# Side-chain replacements in an antibody Fv against an AraC/XylS-type helix-turn-helix domain

The surface covered by the antibody consisted of several helices and two loops, with hydrophobic side chains set among polar and basic ones. It belonged to an HTH araC/xylS-type domain-containing protein from Hyphomicrobiales. All structures were modeled, and every effect on binding is a prediction rather than a measurement.

Target sequence: MSLRSFTRHFKKKTGTTFTQRLLNHRLAAAQRLLETSSCSIEQVADLAGFGSTVSLRQHFTRAFSISPASYRRQFKSSPISEAA

Starting Fv: VH: QVQLVQSGAEVKKPGSSVKVSCKASGGTLDNYVIGWVRQAPGQGLEWVGSVNVLFRFRNYARKFQGRVTITADKSSNIAYMELTSLRFEDTAVYYCARTEVIPPDTDSDGEGEDGEVWGQGTTVTVSS VL: QSALTQPPSASGSPGQSVTISCTGTYNDIGRNDQVSWYQQHAGKVPKLMIFEVSKRPSGVPDRFSGSKSGNTASLTVSGLQAEDEADYYCSSFDLGINEYVFGGGTKLTVL

Predicted starting complex, target first:
Amino acid sequence: MSLRSFTRHFKKKTGTTFTQRLLNHRLAAAQRLLETSSCSIEQVADLAGFGSTVSLRQHFTRAFSISPASYRRQFKSSPISEAA
Amino acid sequence: QVQLVQSGAEVKKPGSSVKVSCKASGGTLDNYVIGWVRQAPGQGLEWVGSVNVLFRFRNYARKFQGRVTITADKSSNIAYMELTSLRFEDTAVYYCARTEVIPPDTDSDGEGEDGEVWGQGTTVTVSS
Amino acid sequence: QSALTQPPSASGSPGQSVTISCTGTYNDIGRNDQVSWYQQHAGKVPKLMIFEVSKRPSGVPDRFSGSKSGNTASLTVSGLQAEDEADYYCSSFDLGINEYVFGGGTKLTVL
Repeated sequence: MSLRSFTRHFKKKTGTTFTQRLLNHRLAAAQRLLETSSCSIEQVADLAGFGSTVSLRQHFTRAFSISPASYRRQFKSSPISEAA
Repeated sequence: QVQLVQSGAEVKKPGSSVKVSCKASGGTLDNYVIGWVRQAPGQGLEWVGSVNVLFRFRNYARKFQGRVTITADKSSNIAYMELTSLRFEDTAVYYCARTEVIPPDTDSDGEGEDGEVWGQGTTVTVSS
Repeated sequence: QSALTQPPSASGSPGQSVTISCTGTYNDIGRNDQVSWYQQHAGKVPKLMIFEVSKRPSGVPDRFSGSKSGNTASLTVSGLQAEDEADYYCSSFDLGINEYVFGGGTKLTVL
């Protein structure tokens, strides 16, 4: 089974690619860290598995339409905050 | 192949509200970002806002903050954009678009790569 | 006015190359790589041609290419064909205001 054939088969079975599921897991981890900790954006990127601040910022903004730093600022100023 | 089918054209009076629907067929809204973009007659594109369906997170352009609500219903596979306190300048075609969180490119094996899918547009006319 | 500046028009003959510029700021183009290009034929919905500055969605011919330098992104259409006649919009995410912003559009004419 080729990589391309495997990826189509996996998406058909699960509704997402394996790469997408891994990214969603990392984004969820980053979201929790931004909400519940004072880790720097660099530490959030490392702990959530993005490998760099650039990678975190790029993927996070695509997914949420807001930067990680702005997300944390908005969350902490919200009257109702979501707990991790 | 995924298609997004939007609700029909609407004629509204100033001060009223409109709610545009966007139904996915041949695919799902789960794990995607649903964005809304409008285009006034003879004008360019303007981002209204988006929702990440998996994370239930919404962000809106400041221009629309307080007047727009974007939602998605996973069970019906329908996203909505509601715009209130309509003005003449809100007359536009409103598009929904579904994007993957990691869009595919031509250098990947092309798997799972619809990338970005657009609805046909919904014309909203605000007229007295 | 449009947050990103594009020339209002561009033209070329079949087989030639045309480059459309998109100039913004440090916050929307300079410091991030989320530039996209959309093609819109008259009366049709926009179609994504380029994302992340230079990546092509599946099904977009490799004669469409993107790049950026400083605060300016560019779309190059090589081997120009009649069906390339359309409006082209750049877009990016503005990290200063957390919004997607668009250019005003460029009408590409194939002579």

Antibody residues carry the prefix HC (heavy chain) or LC (light chain) and are numbered sequentially along each chain. Residues without a prefix belong to the target. Each trial was built on and compared with the parent, the best design up to that point.

## Trial 1: HC I102L + HC S108E + LC L95Y

In CDR-H3, HC Ile102 rested against Leu23, while HC Ser108 made no lasting contact. LC Leu95, in CDR-L3, lay against Arg57. The variant showed improved predicted binding and became the parent.

HC Leu102 kept Leu23, reached Thr19 and Gln20, and formed a backbone hydrogen bond to Arg62. LC Tyr95 lay against Thr61 and Ser67, whereas HC Glu108 stayed clear of the target. Leucine's more distal branch and tyrosine's broad ring probably covered the surface better, although their contributions were not separated.

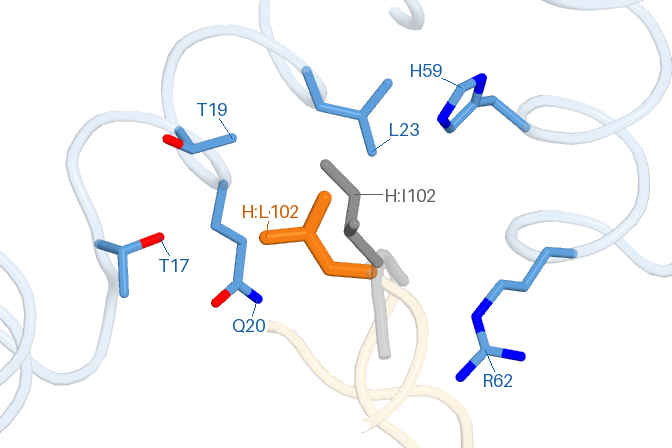
HC I102L is shown with Thr19, Gln20, Leu23 and Arg62, with the old side chain in gray, the new one in orange and target residues in blue. Only one of the repeated predictions is pictured each time, with dashes for its possible hydrogen bonds; only those that persist from model to model count as bonds in the text.

## Trial 2: LC R31H + LC D33E

In CDR-L1, LC Arg31 sat near the like-charged Arg57, and LC Asp33 grazed Gln58. In terms of predicted binding, the pair was neither a gain nor a loss, and the parent was retained.

LC His31 and LC Glu33 only brushed the same partners. Removing the positive charge near Arg57 brought no evident benefit, perhaps because this edge was exposed to solvent.

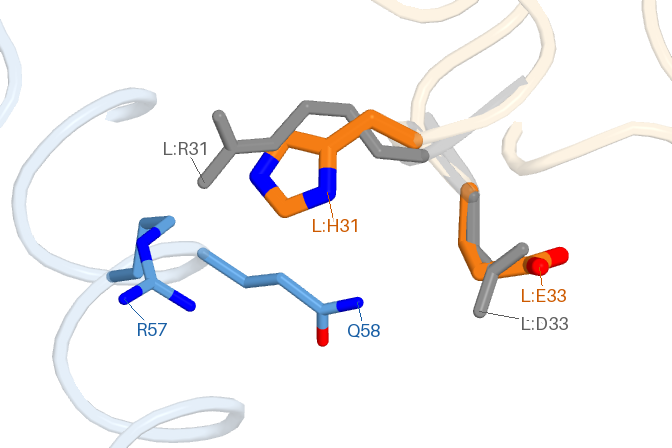
LC R31H + LC D33E is shown beside Arg57 and Gln58.

## Trial 3: HC D109N + LC F93L + LC N98S

HC Asp109, in CDR-H3, formed a salt bridge with Arg4. In CDR-L3, LC Phe93 covered Thr61, Ser65 and Ile66, while LC Asn98 touched Ile66 and hydrogen-bonded to Ser70 and the Ser67 backbone. Predicted binding suffered severely, and the variant was discarded.

The salt bridge disappeared, LC Leu93 lost Ile66, and LC Ser98 touched Ile66 without either hydrogen bond. HC Trp47 also lost Ser65. The shorter LC side chains probably weakened the grip on the Ser65–Ser67 loop, but the lost charge pair could also have mattered.

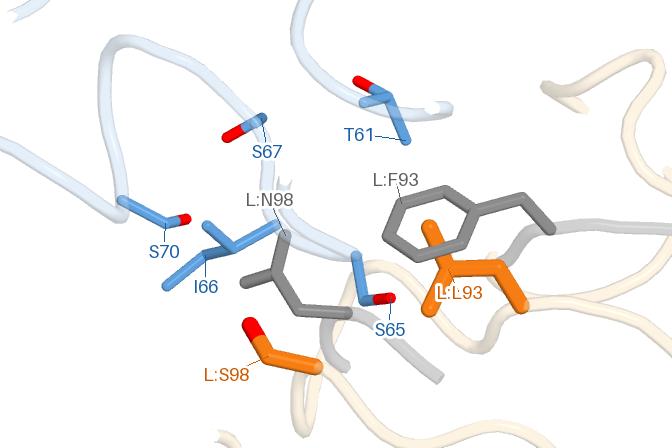
LC F93L + LC N98S is shown with Thr61, Ser65, Ile66, Ser67 and Ser70.

## Trial 4: HC N59H + LC Y100W

Both residues lay against Ser65, and HC Asn59, in CDR-H2, also hydrogen-bonded to its backbone. With these replacements, the modeled hold on the target tightened, and the variant became the parent.

HC His59 preserved the backbone bond and extended to Ile66. LC Trp100, in CDR-L3, gained a hydrogen bond to Ser65, and HC Phe55 reached Gln31. Rings bearing an NH donor plausibly suited this loop by offering both surface contact and hydrogen bonding.

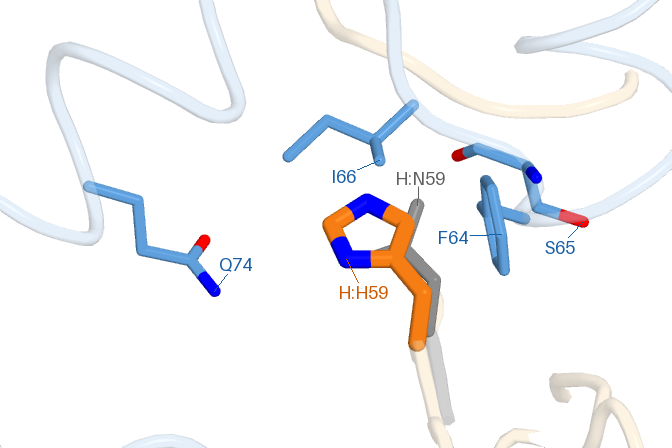
HC N59H is shown with Phe64, Ser65 and Ile66.

## Trial 5: HC L102I + LC Y95L + LC W100Y

These replacements restored the starting residues. HC Leu102 had contacted Thr19, Gln20, Leu23 and Arg62, LC Tyr95 had spanned Arg57, Thr61 and Ser67, and LC Trp100 had bonded to Ser65. The variant showed reduced predicted binding and was set aside.

HC Ile102 lost Gln20 and the bond to Arg62, LC Leu95 kept only Arg57, and LC Tyr100 made only glancing contacts. This supported the value of the parent's residues as a group, without ranking them.

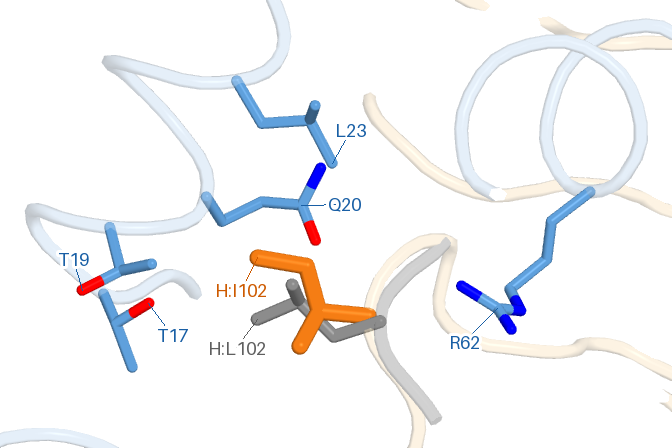
HC L102I is shown with Thr19, Gln20, Leu23 and Arg62.

## Trial 6: HC V51Y + HC E100Y

HC Val51, in CDR-H2, had no persistent partner. HC Glu100, in CDR-H3, formed a salt bridge with Lys11 and a backbone hydrogen bond to Arg62. The pair was predicted to be neither an advance nor a setback, so the parent stood.

HC Tyr51 remained out of contact, and HC Tyr100 gave up both polar interactions to lie against Arg62. That new contact may have offset the losses, or the salt bridge may have contributed little.

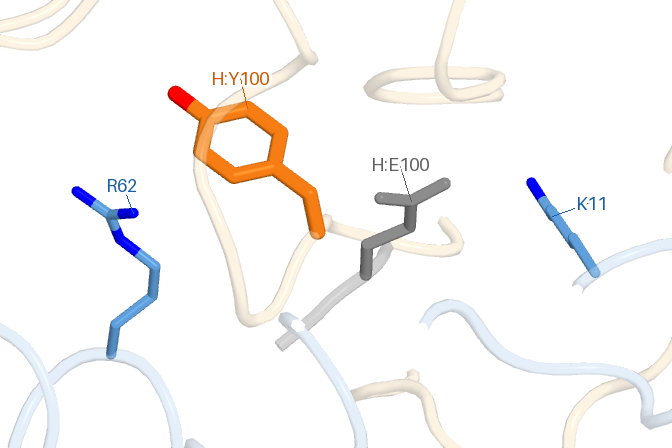
HC E100Y is shown with Lys11 and Arg62.

## Trial 7: HC E111Q + LC R31E

HC Glu111, in CDR-H3, skimmed Arg8, and LC Arg31 still faced Arg57. Predicted binding was essentially unaffected, and neither replacement was kept.

HC Gln111 had no stable contact. LC Glu31 formed a salt bridge with Arg57, and LC Tyr95 gained a hydrogen bond to Thr61. These favorable-looking contacts did not account for the flat result, though exposed ion pairs often yield little.

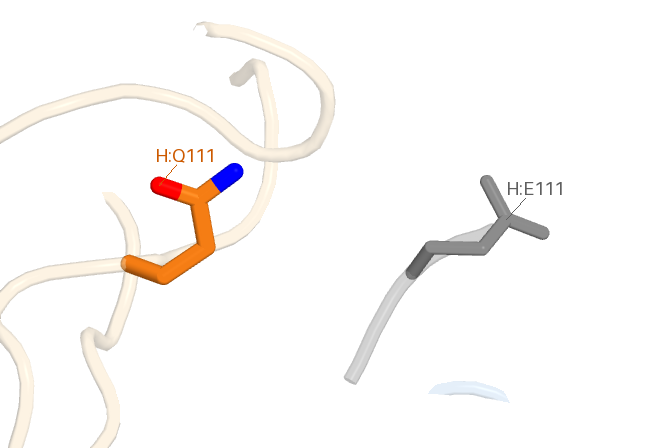
HC E111Q is shown with the old binder laid onto the new pose and no target residue close enough to be drawn.

## Trial 8: HC R58I + HC E113Q

HC Arg58, in CDR-H2, brushed the C-terminal Ala84, while HC Glu113, in CDR-H3, paired with Arg8. The modeled hold on the target was about the same, and the parent remained.

Neither new residue maintained contact with the target. The Arg8 salt bridge therefore appeared dispensable, at least when a positive charge was removed from the antibody at the same time.

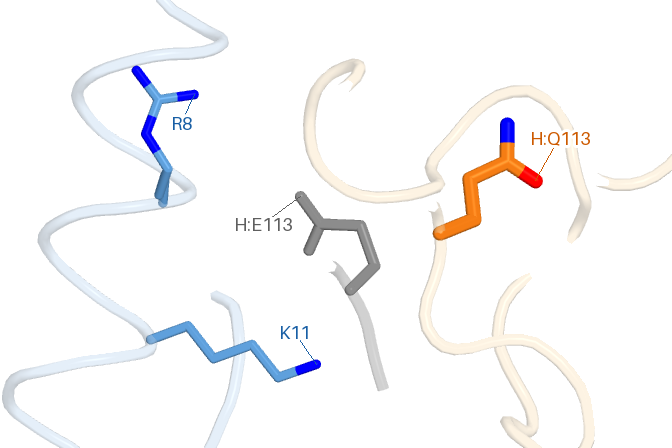
HC E113Q is shown with Arg8 and Lys11.

## Trial 9: HC F55S + LC Y95F

HC Phe55, in CDR-H2, nestled among Asn24, Leu27, Ala28, Gln31 and Phe64. LC Tyr95 lay across Arg57, Thr61 and Ser67. The variant showed roughly unchanged predicted binding and was not adopted.

LC Phe95 kept the same partners, suggesting that the hydroxyl was unnecessary. HC Ser55 only grazed Gln31 and Phe64. The contacts did not explain why so much lost packing was tolerated.

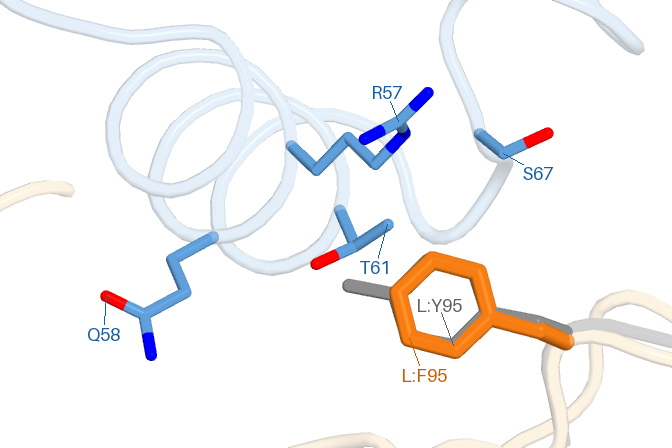
LC Y95F is shown with Arg57, Thr61 and Ser67.

## Trial 10: HC H59N + HC G110S + LC R31E

HC His59 engaged Ser65 and Ile66, HC Gly110 in CDR-H3 lightly touched Arg8, and LC Arg31 lay near Arg57. In predicted binding, this combination was level with the parent, which was retained.

HC Asn59 kept the Ser65 backbone bond but lost Ile66, HC Ser110 had no regular partner, and LC Glu31 again paired with Arg57. Either histidine added little, or its loss was balanced by the other changes.

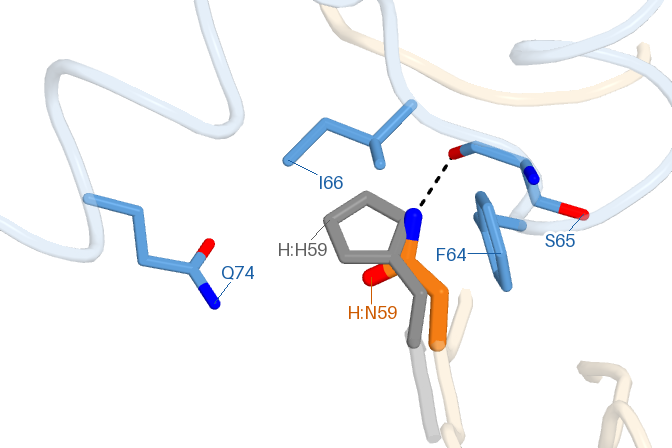
HC H59N is shown with Phe64, Ser65 and Ile66.

## Trial 11: HC H59N + HC E111Q + LC R31E

The parent's HC His59 contacted Ser65 and Ile66, HC Glu111 skimmed Arg8, and LC Arg31 approached Arg57. Predicted binding was again little affected, and the parent stayed.

HC Asn59 bonded to the Ser65 backbone, HC Gln111 brushed Arg4, and LC Glu31 paired with Arg57. This variant differed from that of trial 7 only at HC position 59, so asparagine and histidine appeared interchangeable there. By inference, LC Trp100 was the likelier source of the gain in trial 4.

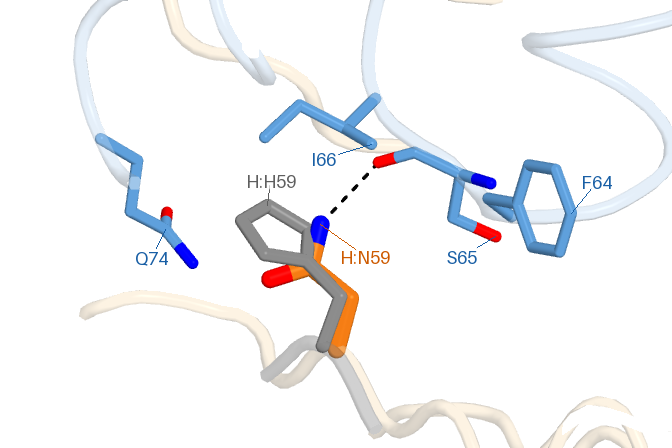
HC H59N is shown beside Ser65, Ile66 and Gln74.

## Trial 12: HC R56D + LC R31E

HC Arg56, in CDR-H2, made fleeting contact with Ala83 and Ala84, and LC Arg31 sat close to Arg57. With both charges reversed, the modeled hold tightened, and the variant became the parent.

Neither acidic residue made lasting contact, and HC His59 lost its bond to the Ser65 backbone, so direct contacts did not explain the gain. A more negative antibody may have better complemented the arginine-rich target at long range. Earlier variants containing LC R31E had been neutral, which pointed toward HC R56D or the combination, but HC R56D was never tested alone.

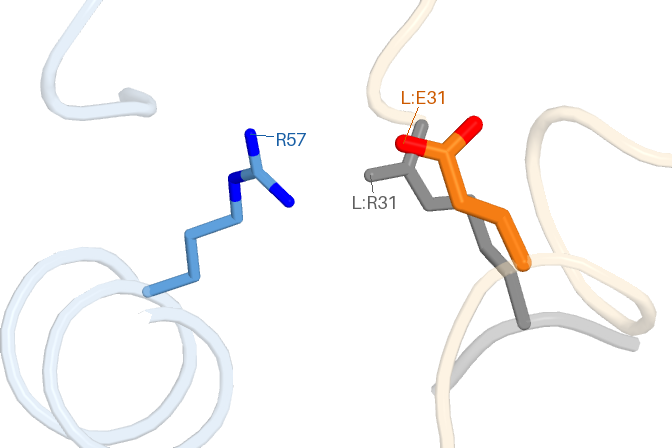
LC R31E is shown with Arg57.

## Trial 13: HC N31R + HC N52R + LC D33G

HC Asn31, in CDR-H1, touched Thr16 and hydrogen-bonded to the Gly15 backbone and, through its own backbone, to Gln20. HC Asn52, in CDR-H2, bonded to the Ala63 backbone and contacted Phe64, while LC Asp33 grazed Gln58. The variant showed sharply reduced predicted binding and was dropped.

HC Arg31 retained only Thr16, and LC Gly33 had no stable contact. HC Arg52 bonded to Asn24 and rested against Ala63 and Phe64 without the backbone bond. HC Phe55 lost Asn24 and Leu27, and HC Val101 lost its bond to Arg62. Long cationic side chains probably fitted poorly where compact amides had met the target backbone, and all three replacements made the antibody more positive.

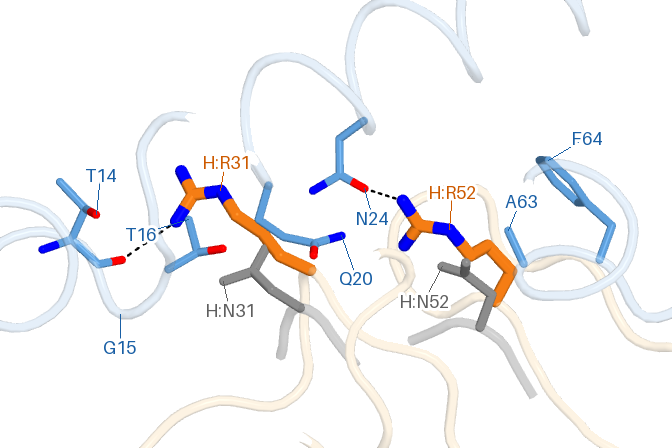
HC N31R + HC N52R is shown with Gly15, Thr16, Gln20, Asn24, Ala63 and Phe64.

## Trial 14: HC F57I + LC F93L

HC Phe57, in CDR-H2, lay against Phe64, Ile66 and Tyr71, and LC Phe93 covered Thr61, Ser65 and Ile66. In terms of predicted binding, the pair was a step backward, and the parent was kept.

HC Ile57 retained only Phe64 and LC Leu93 only Thr61, so both lost Ile66. The smaller aliphatic side chains apparently could not span what the rings had covered. LC F93L had also featured in the decline of trial 3, though it was never isolated.

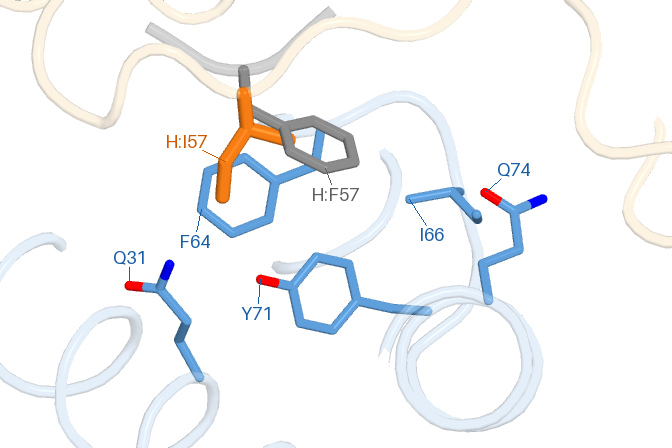
HC F57I is shown with Phe64, Ile66 and Tyr71.

## Trial 15: HC V101I + HC E111S

In CDR-H3, HC Val101 contacted Gln20, Leu23 and Ala63 and formed a backbone bond to Arg62. HC Glu111 skimmed Arg4 and Arg8. Predicted binding was largely unaffected, and the parent was retained.

HC Ile101 preserved all but the Gln20 contact, and HC Ser111 had no persistent partner. Either β-branched residue seemed adequate beside Leu23, and HC position 111 again appeared peripheral.

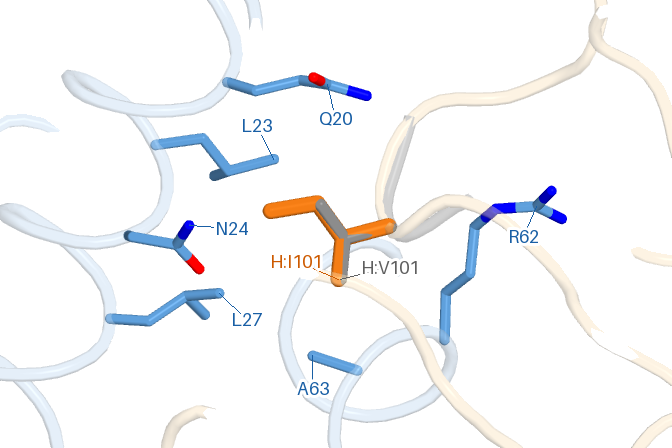
HC V101I is shown with Gln20, Leu23, Arg62 and Ala63.

## Final design

The best design came from trial 12 and carried HC R56D + HC N59H + HC I102L + HC S108E + LC R31E + LC L95Y + LC Y100W. It was predicted to bind far better than the starting Fv, with a confidently modeled interface.

Final Fv: VH: QVQLVQSGAEVKKPGSSVKVSCKASGGTLDNYVIGWVRQAPGQGLEWVGSVNVLFDFRHYARKFQGRVTITADKSSNIAYMELTSLRFEDTAVYYCARTEVLPPDTDEDGEGEDGEVWGQGTTVTVSS VL: QSALTQPPSASGSPGQSVTISCTGTYNDIGENDQVSWYQQHAGKVPKLMIFEVSKRPSGVPDRFSGSKSGNTASLTVSGLQAEDEADYYCSSFDYGINEWVFGGGTKLTVL

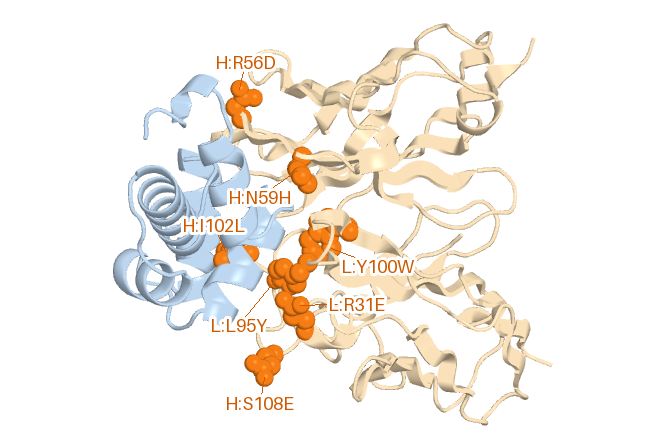
The whole final complex is shown with the target in pale blue, the binder in pale orange and side chains that differ from the start as orange spheres.

## What the predictions favored on this surface

The stretch from Thr61 to Tyr71 appeared to carry much of the interface. The predictions favored phenylalanine at HC 57 and LC 93 around Ile66, an aromatic ring at LC 95 over Thr61 and Ser67, and tryptophan at LC 100 to hydrogen-bond with Ser65. Beside Leu23, they favored leucine at HC 102 with valine or isoleucine at HC 101. Asparagines at HC 31, HC 52 and LC 98 supplied hydrogen bonds to the target backbone, and either asparagine or histidine served at HC 59. Most of these preferences rested on grouped replacements.

Acidic residues at HC 56 and LC 31 were favored together, and HC Asp109 opposite Arg4 seemed worth preserving. Salt bridges to Arg8, Lys11 and Arg57 had little evident effect, and HC 55 tolerated serine despite its extensive contacts. The combinations to avoid were those that shrank the side chains around Ile66 or put arginines in place of the backbone-bonding asparagines.